User: The target is an exonuclease domain-containing protein: MSRDNYYRSLLVKLITDNTLILDTETTGLDEKAEIIEVSIIDLKGNVLLDTLIKPKRKIPVDAINIHGITNEMVKDAPLWEDIYKEFRKIVKSADLVFIYNERYDKRLIMQTCRLSEVPSPTFKSACVMKLMAQWNGEKKRNGEYLFKSLDFIARLRKVQIEGQKHRSLTDCKTVLSIINSFLNL

The starting minibinder is: MSESPRRLFARLFVERGFVTDADREEVRRALADLEAARAAGRPSSDDDDGSLTPEERENFIRQYKALLAQ

Predicted structure:
Amino acid sequence: MSRDNYYRSLLVKLITDNTLILDTETTGLDEKAEIIEVSIIDLKGNVLLDTLIKPKRKIPVDAINIHGITNEMVKDAPLWEDIYKEFRKIVKSADLVFIYNERYDKRLIMQTCRLSEVPSPTFKSACVMKLMAQWNGEKKRNGEYLFKSLDFIARLRKVQIEGQKHRSLTDCKTVLSIINSFLNL
Amino acid sequence: MSESPRRLFARLFVERGFVTDADREEVRRALADLEAARAAGRPSSDDDDGSLTPEERENFIRQYKALLAQ
Repeated sequence: MSRDNYYRSLLVKLITDNTLILDTETTGLDEKAEIIEVSIIDLKGNVLLDTLIKPKRKIPVDAINIHGITNEMVKDAPLWEDIYKEFRKIVKSADLVFIYNERYDKRLIMQTCRLSEVPSPTFKSACVMKLMAQWNGEKKRNGEYLFKSLDFIARLRKVQIEGQKHRSLTDCKTVLSIINSFLNL
Repeated sequence: MSESPRRLFARLFVERGFVTDADREEVRRALADLEAARAAGRPSSDDDDGSLTPEERENFIRQYKALLAQ
């Protein structure tokens, strides 16, 4: 069985009518970092959530330089607590949520919930970055799979990135296109 | 020779904080340099001809400590 056919079979087993894709944009990598954009789509490409979020602290310029989300853009955006109930309802309805970098986004969800004094929801998720590292097959000297960026995997799968890179909806759609490349649509 | 703190942060932030073993060593060195400059009252270099503000330096210190704690 080819690697592509093996991972197609794996994805078919994971996917249901209630499978979603989630991505966030944030203010940094540290314990003070907050989500400032969240998008959730289904595997048909329907957008279930796509919103900017006003953070508790100003967005550092170095984060702005990556995703382009400025403090002016989020000035009148909803707070996390304003969209929290909708967010929770969506992720808890899912059988599985694909996230490119699962560990990072789930940590940022927990941190942002803590800062907003709301409970962090539990939900089932799968890390696309780990799945693609295993599919790609490159290993570090210690035998662990070498993780690759979303852009790198998109190039290998010959998928187009439609929209502004490093925005959460664009990245959700890129993940969907990668998944679809294995499913042969 | 080594990347500026700003360029290093940008590269690692794009990757959402996933770091190779080589990246971890680079982060350790960058953190040590930032902390040494702070302790000595010296400026920390930026990309071009500039220096990091004290706020920017403290931000990069926090970011790098978080990366190493993972």

Reply: All structures and binding changes here are computed predictions, with no measurement to confirm them.

User: What happens to binding if the binder gets R16->G + F18->Y?

Reply: Predicted binding decreases. Binder loop residue R16 forms salt bridges with the target's acidic cluster of D23, E25, D105 and D171, and glycine gives them all up. Y18 keeps phenylalanine's contacts with target M129 and F147, so the lost charge is the likelier cause. The starting design remains the current lead.

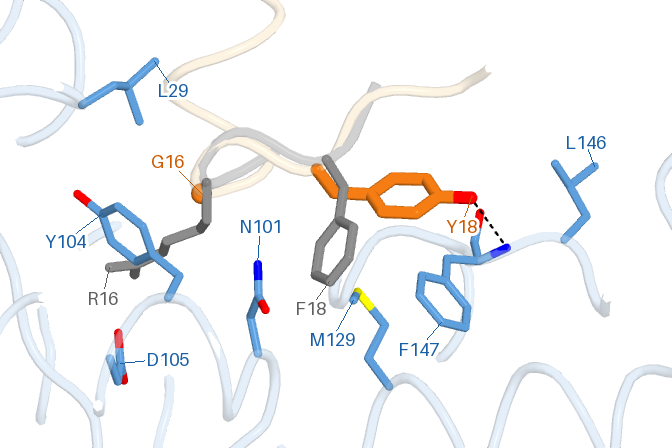
R16->G + F18->Y, with old side chains in gray, new in orange, and target residues including D105, M129 and F147 in blue. The close-ups each come from a single predicted structure, whose polar contacts are dashed; only those that persist from model to model count as bonds in the text.

User: True or false: the R16->K + F18->M variant and the current lead bind about equally?

Reply: False; it is predicted to bind far better and becomes the current lead. Lysine retains salt bridges to target D23 and D105 and the hydrogen bond to T24's backbone. Flexible methionine still lies against target M129 and F147, and also reaches K148 and S149. Broader packing with the charge preserved may explain the gain, though neither substitution is tested alone.

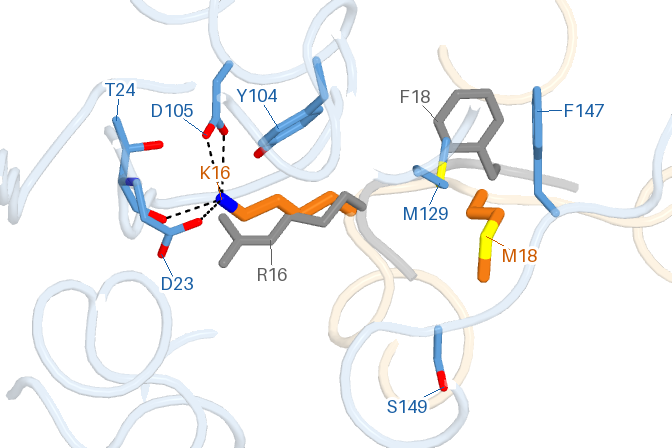
R16->K + F18->M beside target D23, D105, M129, F147 and S149.

User: What verdict would you give V14->F + Q70->E?

Reply: Unfavorable; modelled binding goes down. In helix 1, F14 meets target I66 and H166 as valine does, adding a backbone hydrogen bond to H166. At the binder's tail, E70 gains a salt bridge to target R107. These contacts don't explain the decline.

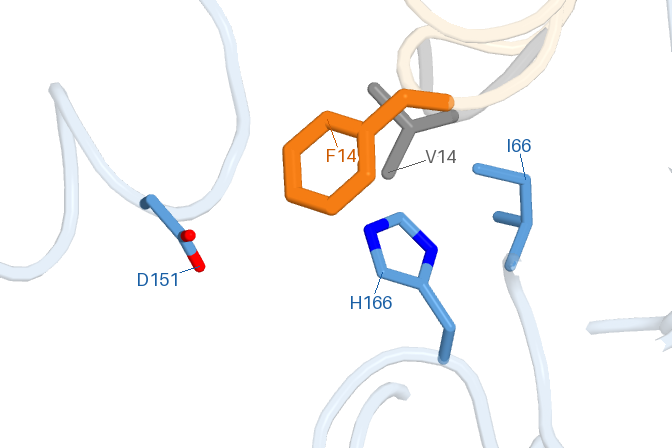
V14->F near target I66, D151 and H166.

User: Does the binder do better with F9->I + A10->P + D21->W + F60->T?

Reply: No, far worse in the prediction, and the variant cannot be reliably placed on the target. In the current lead, F9 and F60 touch target D62, while D21 in helix 2 pairs with target K140. Tryptophan cannot make that salt bridge, and proline may disrupt helix 1, but the effects can't be separated.

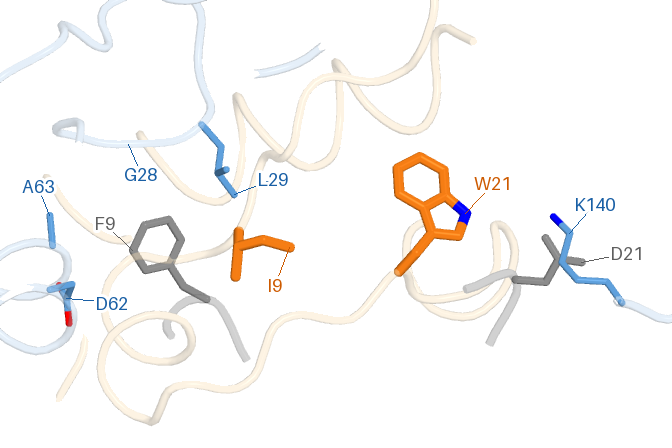
F9->I + D21->W laid onto the earlier design's pose, near target L29, D62 and K140.

User: Assume G17->W + R62->D is introduced. Is binding predicted to drop?

Reply: Yes, sharply. The binder's R62, in helix 3, forms a salt bridge with target D30; aspartate puts a negative charge there instead, probably causing repulsion. W17 adds contact with target L29 and Y104, although the binder's loop may need glycine's flexibility.

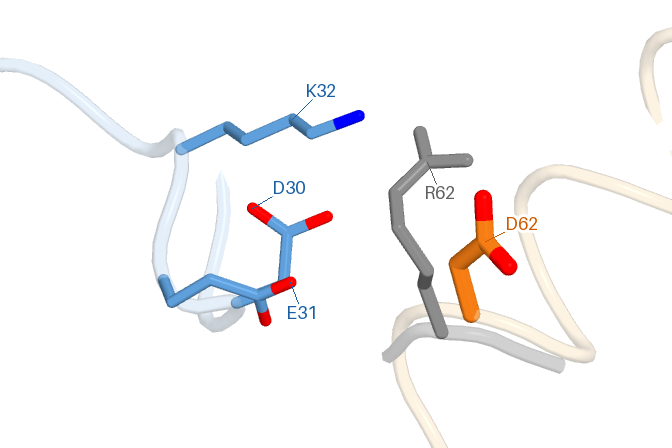
R62->D beside target D30, E31 and K32.

User: Should I expect E15->R + S45->P to boost binding?

Reply: Yes, a boost is predicted, making this the current lead. The contacts offer no clear reason: E15 in helix 1 rests against target S149, R15 only grazes target N101, and binder loop position 45 has no lasting contact either way. Extra positive charge near the acidic cluster, or a stiffer loop, might help.

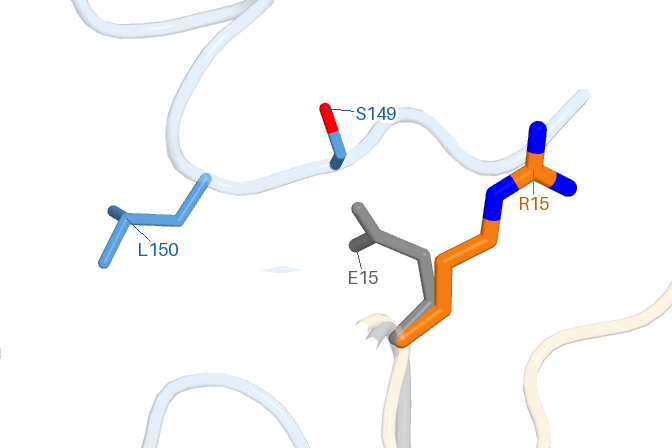
E15->R near target S149 and L150.

User: What does R6->N + F13->Q do to binding?

Reply: Computed binding decreases greatly, and no dependable bound arrangement emerges. On helix 1, R6 pairs with target D62, and F13 nestles among target T27, G28, L29, A63, I66 and H67. Neutral, polar amides presumably replace neither the charge nor the pocket-filling ring.

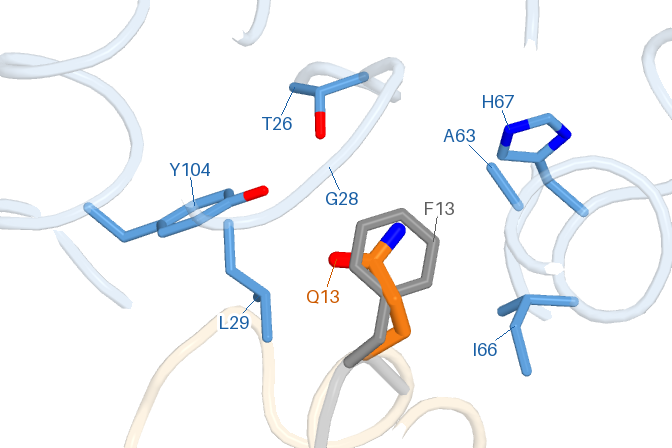
F13->Q among target G28, L29, A63, I66 and H67.

User: R6->H + F9->Q + L12->A + K16->H binds about as well as the current lead. True or false?

Reply: False; it is predicted to bind far worse, with its position on the target uncertain. Histidine is mostly uncharged, so it likely weakens the salt bridges from R6 to target D62 and from K16 to target D23 and D105. The other substitutions remove hydrophobic surface near target L29.

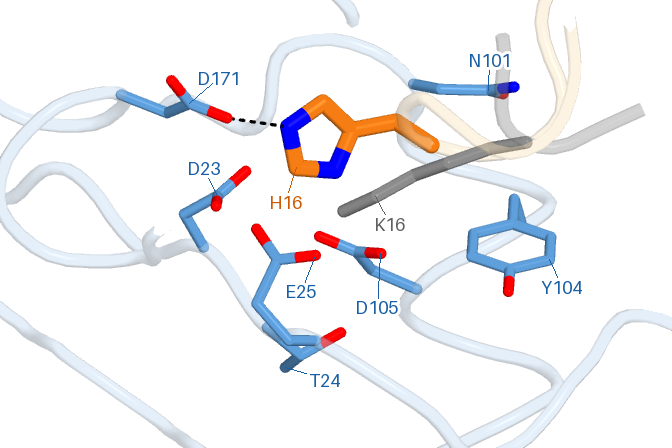
K16->H amid target D23, E25, D105 and D171.

User: How would you judge F9->Q + V14->L?

Reply: Very unfavorable; predicted binding falls steeply. Q9 hydrogen-bonds to target D62 but loses the ring's contact with target L29, while L14 keeps valine's partners. Binder R6 also loses its salt bridge, and binder M18 slips away from target K148 and S149, suggesting the interface loosens more widely.

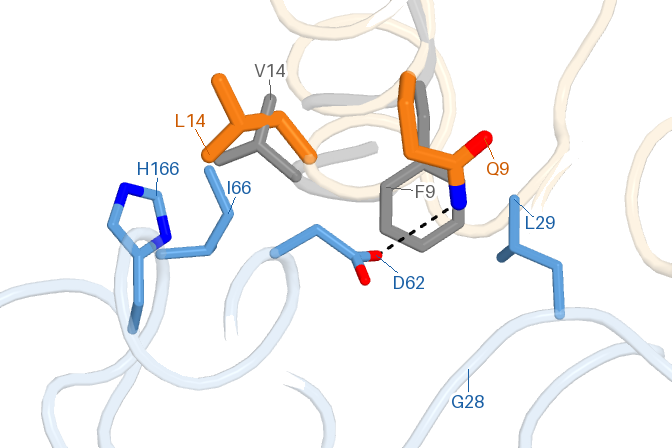
F9->Q + V14->L with target L29, D62, I66 and H166.

User: Is binding better with L12->M + V14->H?

Reply: No, it is modelled as worse. Binder position 12 only brushes target L29 with either side chain. H14 gains a hydrogen bond to target H166 but leaves target I66, so a polar contact may be a poor exchange for that hydrophobic one.

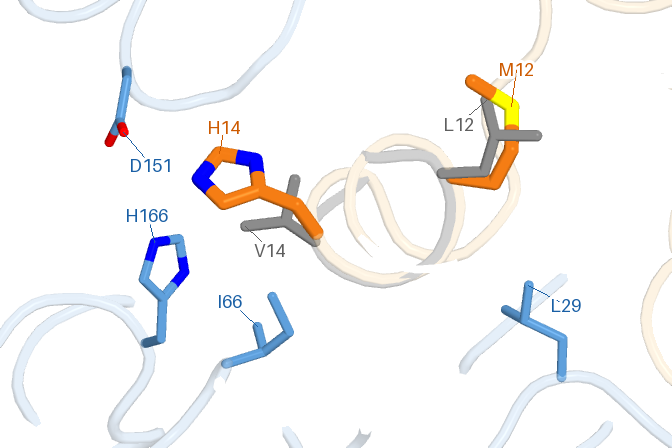
L12->M + V14->H near target L29, I66 and H166.

User: With F9->W + V14->A + R57->T + Y64->F, is binding predicted to drop?

Reply: No, it is predicted to rise, and this variant becomes the current lead. W9's larger ring keeps target L29 and D62 and adds A63. A14 still touches target I66, though no longer H166. Binder positions 57 and 64, in helix 3, make no persistent target contact, and binder F60 loses its contact with target D62. Helix 1 may sit better, but no single substitution can take the credit.

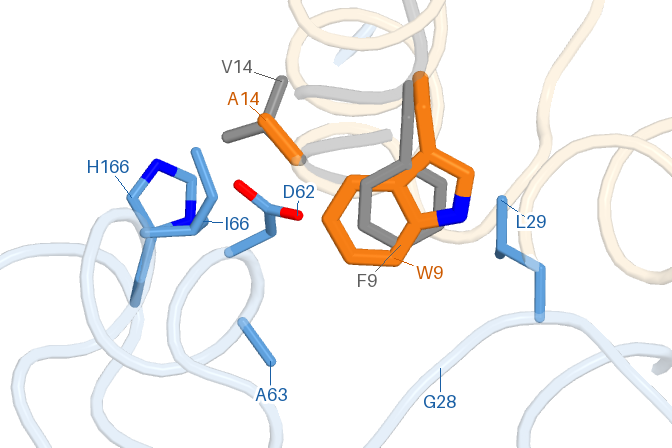
F9->W + V14->A with target L29, D62, A63, I66 and H166.

User: Is a boost likely from A10->Y + R62->L + Q63->K + Q70->T?

Reply: No, expect a large decline, with no trustworthy model of the complex. In the current lead, R62 pairs with target D30, and Q63 hydrogen-bonds to D30 and the backbone of target L29. Leucine cannot keep the salt bridge, and lysine may miss those hydrogen bonds. Tyrosine could also crowd target I66, which A10 just skims.

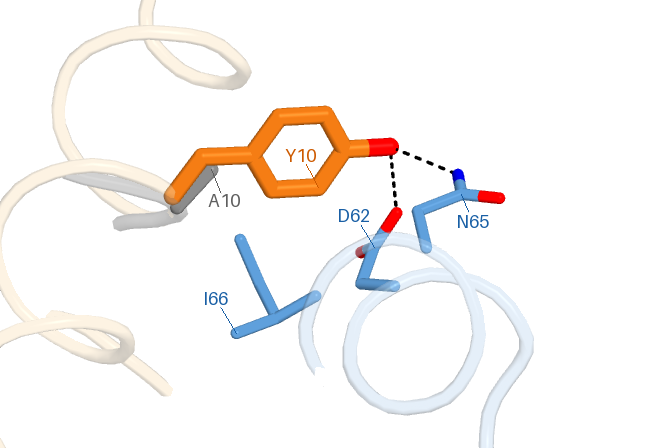
A10->Y near target D62, N65 and I66.

User: What happens with M18->S + Q63->M?

Reply: Predicted binding decreases substantially. The short S18 reaches only target M129, losing F147, K148 and S149. M63 stays against target D30 but lacks glutamine's hydrogen bonds. Both the lost packing and the lost polar contacts plausibly contribute.

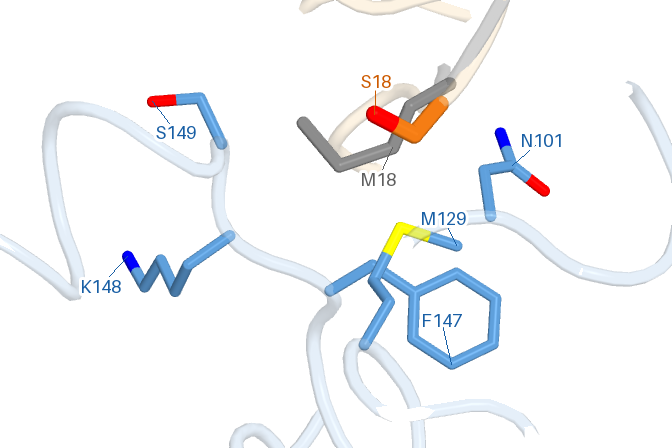
M18->S beside target M129, F147, K148 and S149.

User: True or false: W9->L + A14->R leaves binding about the same?

Reply: False; computed binding is weaker. L9 makes only glancing contact with target L29, where tryptophan covers L29, D62 and A63. R14 touches target I66 and H166, apparently without making up for the missing ring.

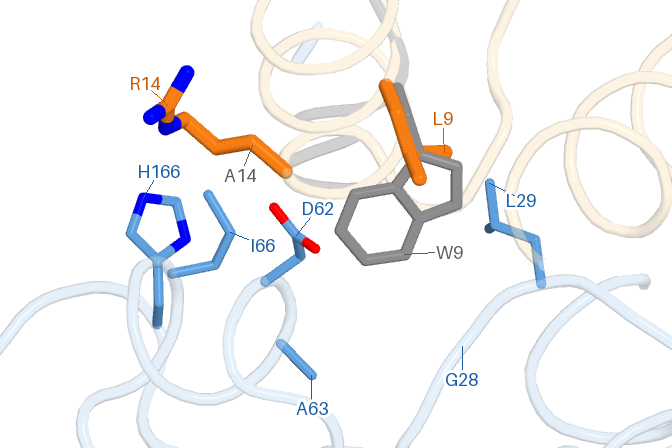
W9->L + A14->R with target L29, D62, A63, I66 and H166.

User: What is your verdict on G17->R + A66->S?

Reply: Unfavorable; predicted binding goes far down. R17 contacts target L29 and Y104 and hydrogen-bonds to L29's backbone, but brings its positive charge near target R107. In helix 3, S66 stays against target D30 and adds a hydrogen bond to target E31, while binder L67 loses target L29. Repulsion or strain in the binder's loop may outweigh the new bonds.

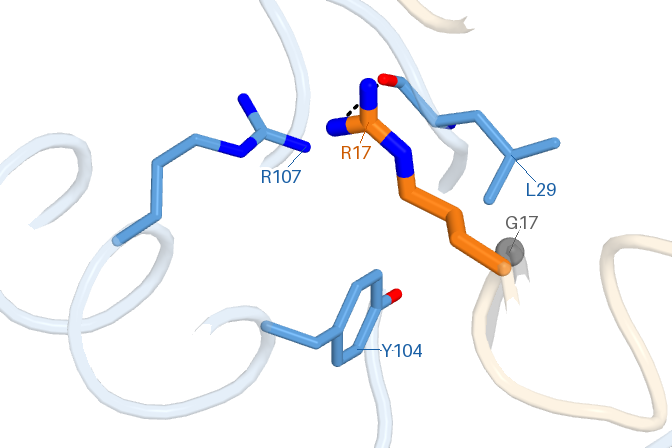
G17->R near target L29, Y104 and R107.

User: Which design comes out best, and what does this target want from a binder?

Reply: The best carries R16->K + F18->M, E15->R + S45->P and F9->W + V14->A + R57->T + Y64->F. It has a confidently modelled interface and is predicted to bind far better than the start.

Its sequence is: MSESPRRLWARLFARKGMVTDADREEVRRALADLEAARAAGRPSPDDDDGSLTPEETENFIRQFKALLAQ

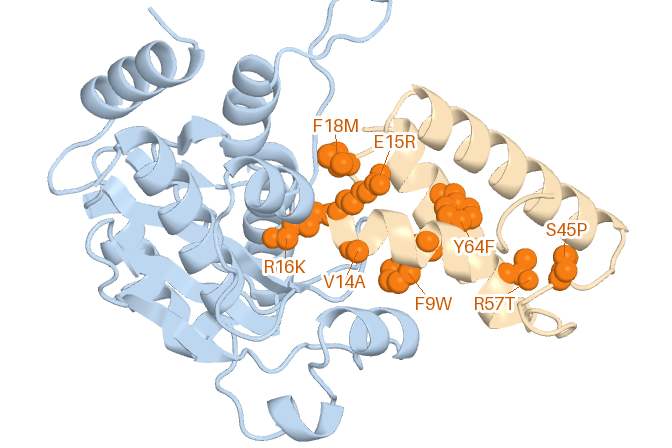
The final complex, with the target pale blue, the binder pale orange and side chains that differ from the start as orange spheres.

Since substitutions always come in groups, each position's preference is an inference. On helix 1, the predictions favor aromatic rings, with W9 over target L29, D62 and A63, and F13 in the pocket lined by target L29, I66 and H67. They also favor R6 paired with target D62 and a small nonpolar residue at 14 beside target I66.

In the binder's loop, they favor a positive K16 reaching target D23 and D105, glycine at 17, and a long, flexible M18 across target M129 and F147 to S149. Farther along, they favor keeping binder D21 opposite target K140, with R62 and Q63 supplying charge and hydrogen bonds to target D30.

The predictions argue against losing the rings at binder positions 9 and 13, neutralizing 6 or 16, adding bulk at 10, 14 or 17, shortening 18, or placing an acid beside target D30.